# Reading a Nanobody Interface on a DUF2508 Protein

The surface this nanobody covers is mostly helical, mixing hydrophobic and charged side chains. It belongs to a DUF2508 family protein from Paenibacillus. All structures and binding outcomes here are computed, and none has been checked by experiment.

Target sequence: MKRLWHGAKKWGQWWNRKERERQEAIELDRLLLVQEIQKAHKEWVTAQLRFEYVMEKEQIDYAVFALEAAEKRFEMLLKQAKGMQITQAEVCAGRSMEGSS

Starting nanobody: EVQLLESGGGEVQPGGSLRLSCAASGFRLRFGVMSWYRQAPGKQREWVSVILGKSFIEYAESVKGRFTISRDNAKNTLYLQMSSLRAEDTAVYYCAKSDEVFGEEPDYWGQGTLVTVKP

A model of the two together, with the target as the first chain:
Amino acid sequence: MKRLWHGAKKWGQWWNRKERERQEAIELDRLLLVQEIQKAHKEWVTAQLRFEYVMEKEQIDYAVFALEAAEKRFEMLLKQAKGMQITQAEVCAGRSMEGSS
Amino acid sequence: EVQLLESGGGEVQPGGSLRLSCAASGFRLRFGVMSWYRQAPGKQREWVSVILGKSFIEYAESVKGRFTISRDNAKNTLYLQMSSLRAEDTAVYYCAKSDEVFGEEPDYWGQGTLVTVKP
Repeated sequence: MKRLWHGAKKWGQWWNRKERERQEAIELDRLLLVQEIQKAHKEWVTAQLRFEYVMEKEQIDYAVFALEAAEKRFEMLLKQAKGMQITQAEVCAGRSMEGSS
Repeated sequence: EVQLLESGGGEVQPGGSLRLSCAASGFRLRFGVMSWYRQAPGKQREWVSVILGKSFIEYAESVKGRFTISRDNAKNTLYLQMSSLRAEDTAVYYCAKSDEVFGEEPDYWGQGTLVTVKP
């Protein structure tokens, strides 16, 4: 028992480090998704504004496609957030990492 | 200019229903990050619900299953359907808009509409 526990002692230290590293990777993936969603929303709003103020007929087709693409990307990322069960409160916590340099 | 105007508050009995409306102007509601908040007497303002994009909707646990957020983009109006109302739902309800999807606080607020659930 004690000899097997001697090896398990180092086992527990290794396992705790591995679990910490796995949890940190999960939190980074969630943070990056939140940042992508915020960027995608701004791009979608910007695309809508450009479409509303487009002056040249030849640019209308580009503006429509850009708006549709931005909307689809935003909706795709929101679906990912639901699949990862990201909440509004959890998203606000992700912002604190921008101030840690 | 972003403006938000709530209406539909009033007095109801426990178990009753109300529908709150928020008329929005100065932006297209379709693209907005829209929320309802409430503030009971002597308490901090608390988040109730959010809607953004096509169907991203979330509720505070205390109102899940009883409240429904929705919008009518053609009327540029946000709604909160409240059912099975309880005394603890008594509060001033605020419509709010955020410029950022996951912002810490909304950037624009309406004036609020009072909901009173009589004992």

Numbering is sequential along each chain, not an antibody scheme. All mutations are in the binder, and each mutant is made from, and compared with, the best design so far.

## 1. D99N

Q: D99N would impair recognition of the target. True?

A: Not true; predicted recognition stays steady. Aspartate and asparagine both just graze target H41 from CDR3, so this charge seems unimportant. We keep D99.

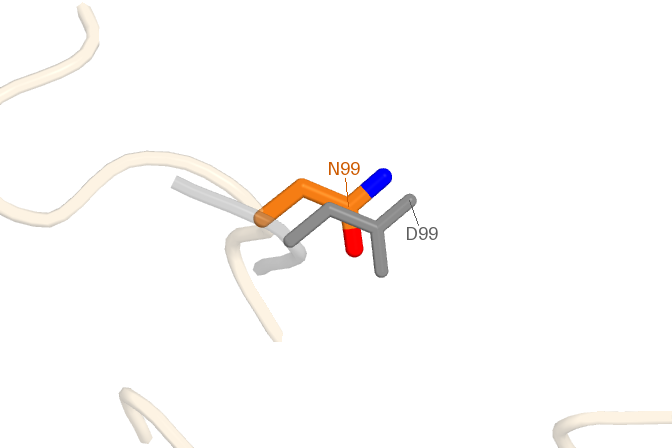
D99N, with the old side chain gray and the new orange; target residues, blue in other close-ups, are too distant to draw. Throughout, dashed lines are the polar contacts of just the one model drawn; the description keeps to bonds found in a majority of the models.

## 2. G53V

Q: Should G53V be considered a gain-of-binding mutant?

A: No, it is predicted to lose binding. This CDR2 glycine lightly touches target F74, E75 and L78. With valine, the binder cannot be placed reliably, perhaps because a branched side chain lacks room.

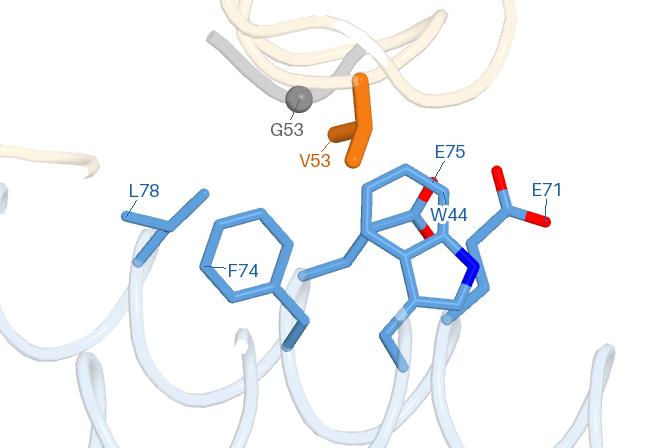
G53V beside target W44, E71, F74, E75 and L78.

## 3. G53R

Q: Is G53R a stronger binder than the best design so far, or a weaker one?

A: A weaker one, by prediction. Arginine could in principle pair with target E75, yet no dependable pose emerges. Two very different replacements now suggest a need for glycine's size or flexibility.

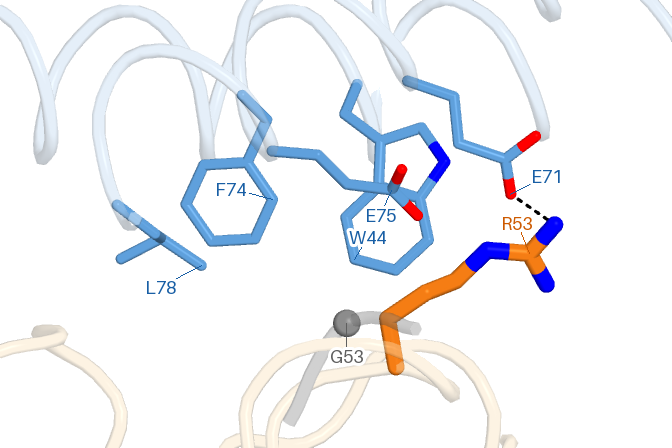
G53R beside target W44, E71, F74, E75 and L78.

## 4. E100Y

Q: E100Y would impair recognition. True?

A: True, modelled recognition is impaired. This CDR3 glutamate only brushes target K42, and tyrosine leaves the pose uncertain. Lost charge attraction may matter, but so faint a contact explains little.

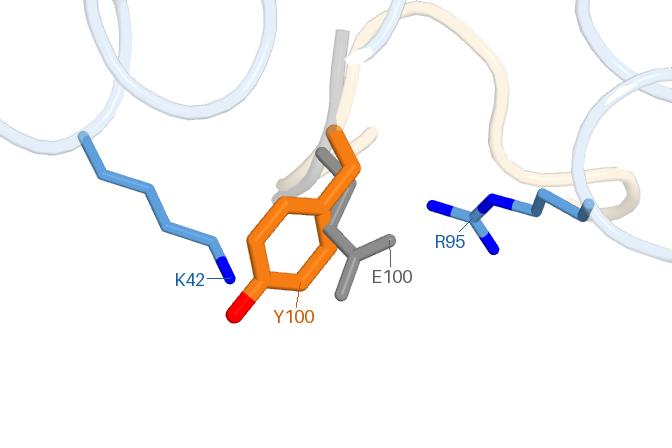
E100Y laid onto the earlier design's pose, with target K42 and R95.

## 5. G103A

Q: Does G103A count as a gain-of-binding mutant?

A: Yes, and the predicted gain is large. Glycine scarcely reaches target Q88, whereas alanine makes a backbone hydrogen bond to it. Binder R30 and E104 gain packing on target W44 and V91, respectively, and binder E100 forms a salt bridge with target K42, though binder F102 leaves target V91. Alanine restricts the backbone and may settle CDR3 into a useful shape. We carry it forward.

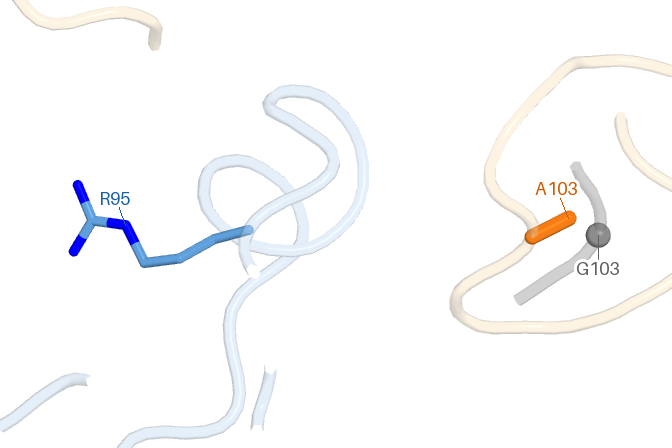
G103A with target R95.

## 6. G53S+F56L

Q: Which describes G53S+F56L, a stronger binder or a weaker one?

A: A far weaker one, as computed, with no trustworthy pose. Beforehand, binder F56 rests against target L78 and K82, while binder G53 skims the same helix. Crowding, loss of the aromatic ring, or both could be responsible.

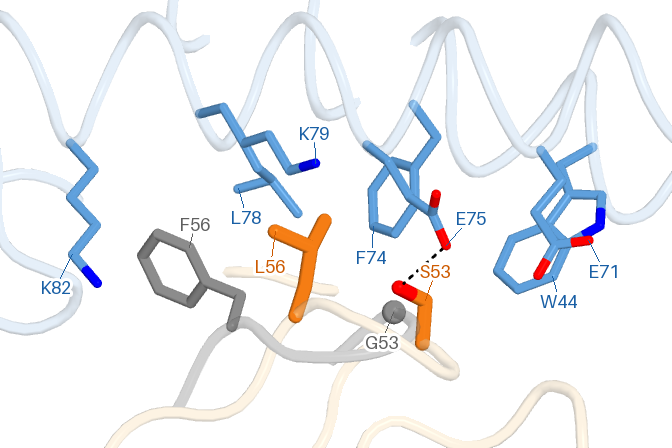
G53S+F56L with target W44, E71, F74, E75, L78, K79 and K82.

## 7. F31T+F102M

Q: F31T+F102M would impair recognition. True?

A: True, predicted recognition suffers greatly. In CDR1, threonine keeps phenylalanine's contacts with target H41, W44 and Q48 and adds V45. In CDR3, methionine keeps target V34 but trades A81, I86 and T87 for Q38, E90 and V91. The pose shifts, and this mutant alone cannot tell us which mutation is responsible.

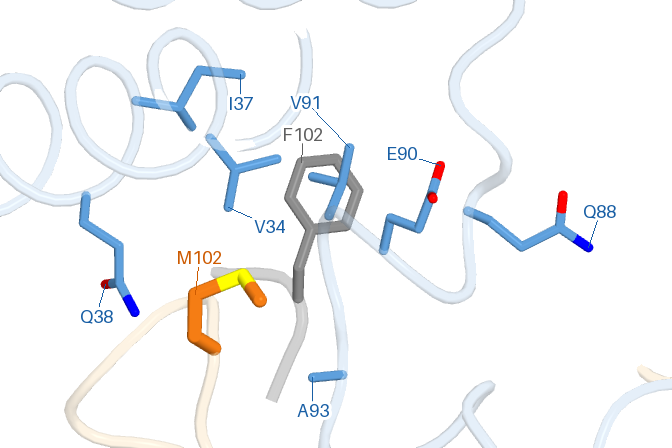
F102M with target V34, I37, Q38, Q88, E90, V91 and A93.

## 8. S55D

Q: Should we call S55D a gain-of-binding mutant?

A: Yes, it gains predicted binding. The CDR2 serine hardly meets target E75 and K82, and aspartate sits near the like-charged E75, which cannot explain a gain. The benefit may arise elsewhere: binder E100 now lies against target Q38, and binder E105 pairs with target R95. We adopt S55D.

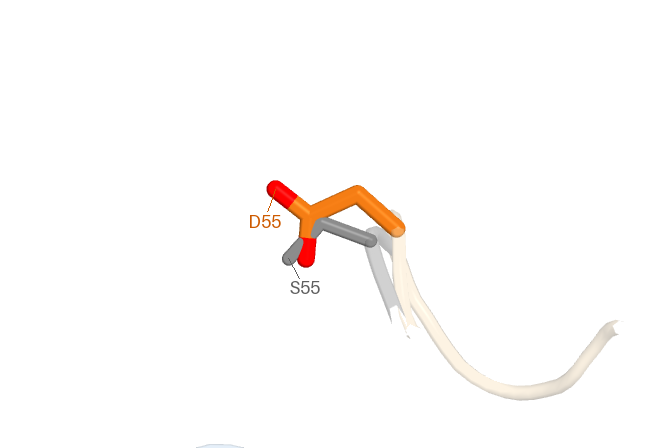
S55D, with no target residue near enough to draw.

## 9. E58Q+E104P

Q: Does E58Q+E104P make a stronger binder or a weaker one?

A: A stronger one, by prediction. In CDR2, glutamine retains glutamate's packing on target T87 and hydrogen bond to the Q88 backbone, and adds a bond to the I86 backbone, plausibly because an amide can donate as well as accept. Proline preserves contact with target V91 and may stiffen CDR3. Binder D55 gains a salt bridge to target K82, while binder E105 loses its own. Both mutations go forward, their contributions unseparated.

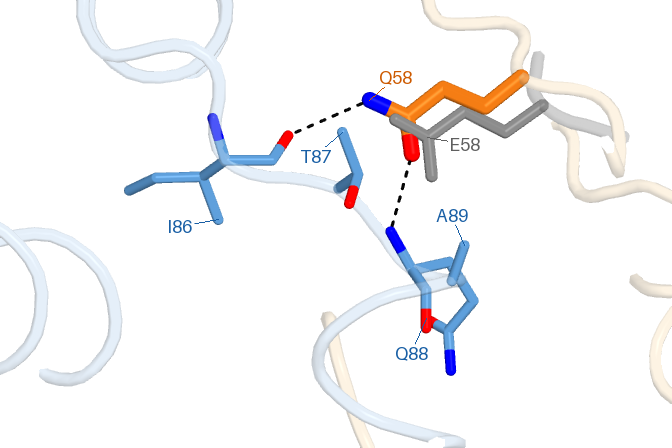
E58Q with target I86, T87, Q88 and A89.

## 10. F56W

Q: F56W would impair recognition. True?

A: True, recognition is expected to decline. Tryptophan keeps target L78 and K82 and also reaches A81, but binder framework residue W47 loses target A89 and C92. The larger ring may disturb the fit farther away.

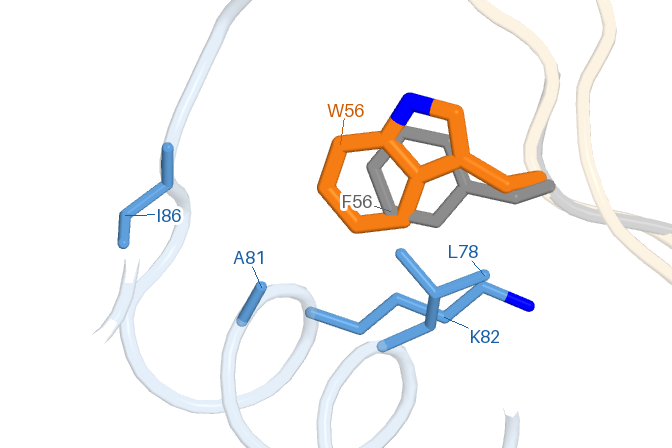
F56W with target L78, A81, K82 and I86.

## 11. V33Y+P104W

Q: Is V33Y+P104W a gain-of-binding mutant?

A: No, modelled binding drops sharply. In CDR1, tyrosine swaps valine's packing on target H41 for a hydrogen bond to Q88; in CDR3, tryptophan meets target R95 instead of V91. Binder E100 loses target Q38 and K42, and binder V101 loses target F74. Either bulky ring might displace CDR3.

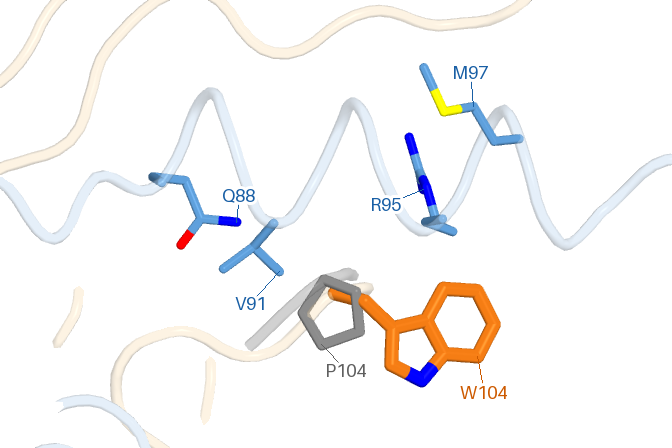
P104W with target Q88, V91, R95 and M97.

## 12. F102Q

Q: Is F102Q stronger or weaker than the best design so far?

A: Weaker, as computed. Phenylalanine nestles among target V34, A81, I86 and T87. Glutamine keeps only V34 of these and turns toward target Q35 and Q38. A polar amide probably suits the largely hydrophobic patch poorly.

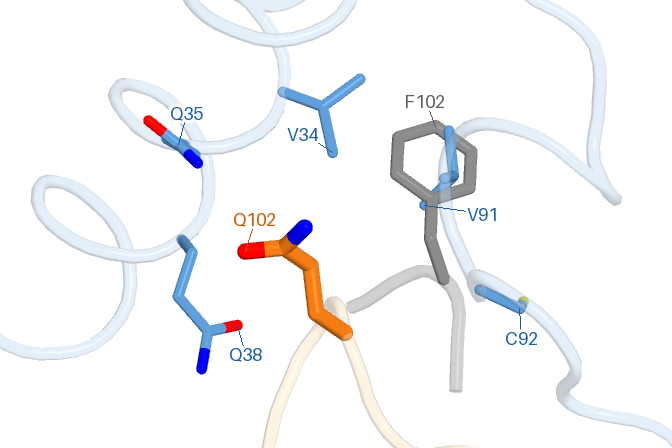
F102Q, with the old binder laid onto the new pose, beside target V34, Q35, Q38, V91 and C92.

## 13. Q58F+V101I

Q: Q58F+V101I would impair recognition. True?

A: True, and the predicted damage is large. Phenylalanine touches target Q88 but cannot reproduce glutamine's hydrogen bonds to the target backbone. In CDR3, isoleucine retains target I37 and Q38 but loses valine's contacts with H41 and F74. Either loss could be costly.

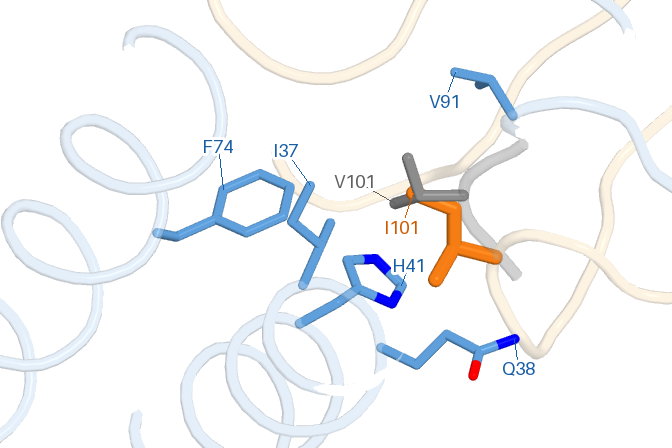
V101I with target I37, Q38, H41, F74 and V91.

## 14. F31R

Q: Should F31R be considered a gain-of-binding mutant?

A: No, the predicted effect is neutral. Arginine preserves the backbone hydrogen bond to target H41 and packing on W44 and Q48, its long stem apparently standing in for the ring. It adds a hydrogen bond to target Q48, while binder R30 leaves target W44. We keep F31.

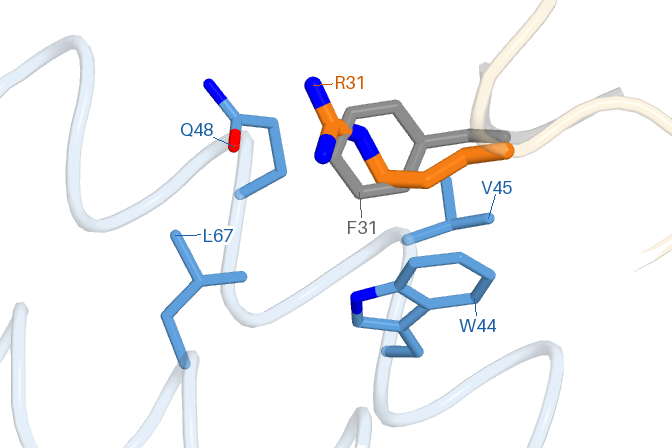
F31R with target W44, V45, Q48 and L67.

## 15. F102N

Q: Which describes F102N, a stronger binder or a weaker one?

A: A much weaker one, by prediction. Asparagine abandons all four of phenylalanine's partners for target Q38, and the pose shifts. Short and polar, it seems unable to anchor CDR3 on the hydrophobic patch.

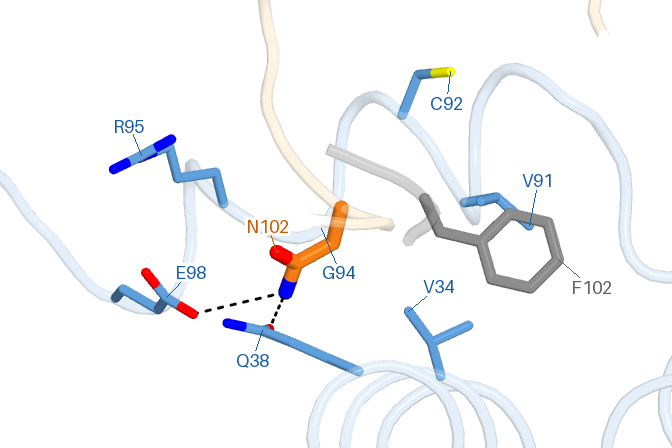
F102N with target V34, Q38, V91, C92, G94, R95 and E98.

## 16. F31T

Q: F31T alone would impair recognition. True?

A: Not true; modelled recognition holds steady, and F31 stays. Threonine maintains the backbone bond to target H41 and packing on W44 and Q48, although binder E100 loses its salt bridge. This points to F102M as the likelier problem in mutant 7, though the background has since changed.

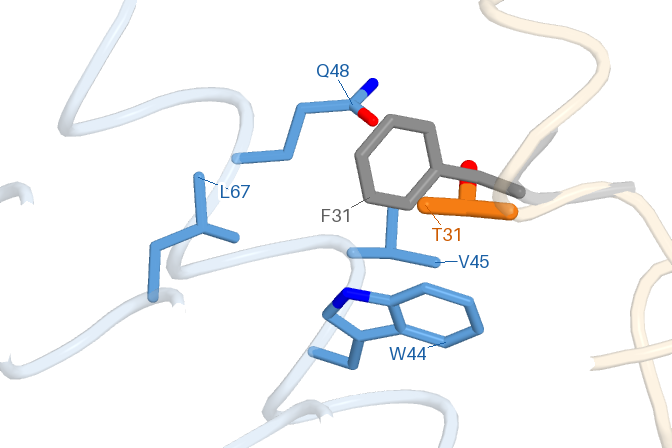
F31T with target W44, V45, Q48 and L67.

## 17. F56I

Q: Does F56I qualify as a gain-of-binding mutant?

A: No, predicted binding falls steeply. Isoleucine holds target L78 but no longer reaches K82, and binder W47 loses target Q88. Hydrophobicity alone seems insufficient; phenylalanine may offer the necessary reach without tryptophan's bulk.

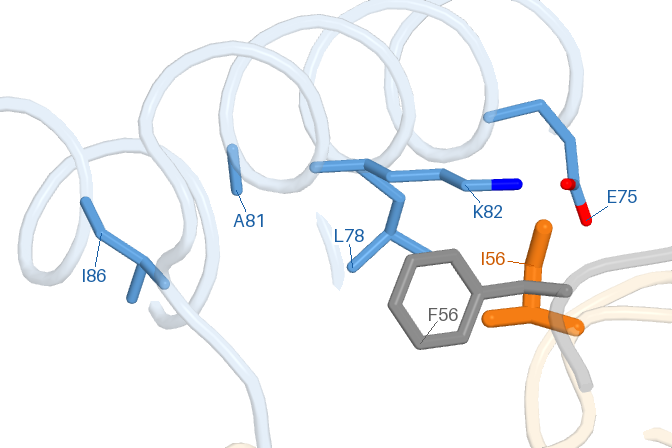
F56I with target E75, L78, A81, K82 and I86.

## What this target wants

The best design overall carries S55D+E58Q+G103A+E104P and is predicted to bind far better than the start.

Final nanobody: EVQLLESGGGEVQPGGSLRLSCAASGFRLRFGVMSWYRQAPGKQREWVSVILGKDFIQYAESVKGRFTISRDNAKNTLYLQMSSLRAEDTAVYYCAKSDEVFAPEPDYWGQGTLVTVKP

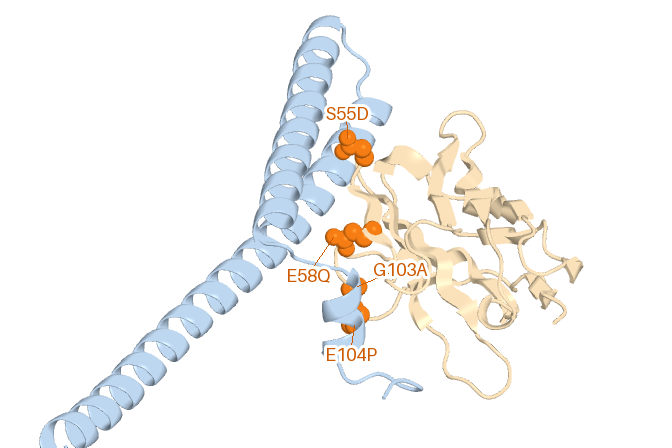
The final complex, with the target pale blue, the binder pale orange and side chains changed from the start as orange spheres.

The predictions favor two phenylalanine anchors: binder F102 against target V34, A81, I86 and T87, and binder F56 across target L78 and K82. Binder V33, W47, L52 and V101 supply the surrounding hydrophobic contacts. Among small binder residues, the predictions favor glycine at 53 and alanine over glycine at 103.

They also favor acidic side chains at binder positions 55 and 100, and a hydrogen-bonding glutamine at 58 together with proline at 104. Binder position 31 is permissive, probably because its bond to target H41 uses the backbone.

The changes to avoid in the binder, as modelled, are polar amides at 102, added side chains at 53, tyrosine at 100, and a larger ring or branched aliphatic at 56. The bulkier pairs V33Y+P104W and Q58F+V101I are also strongly disfavored.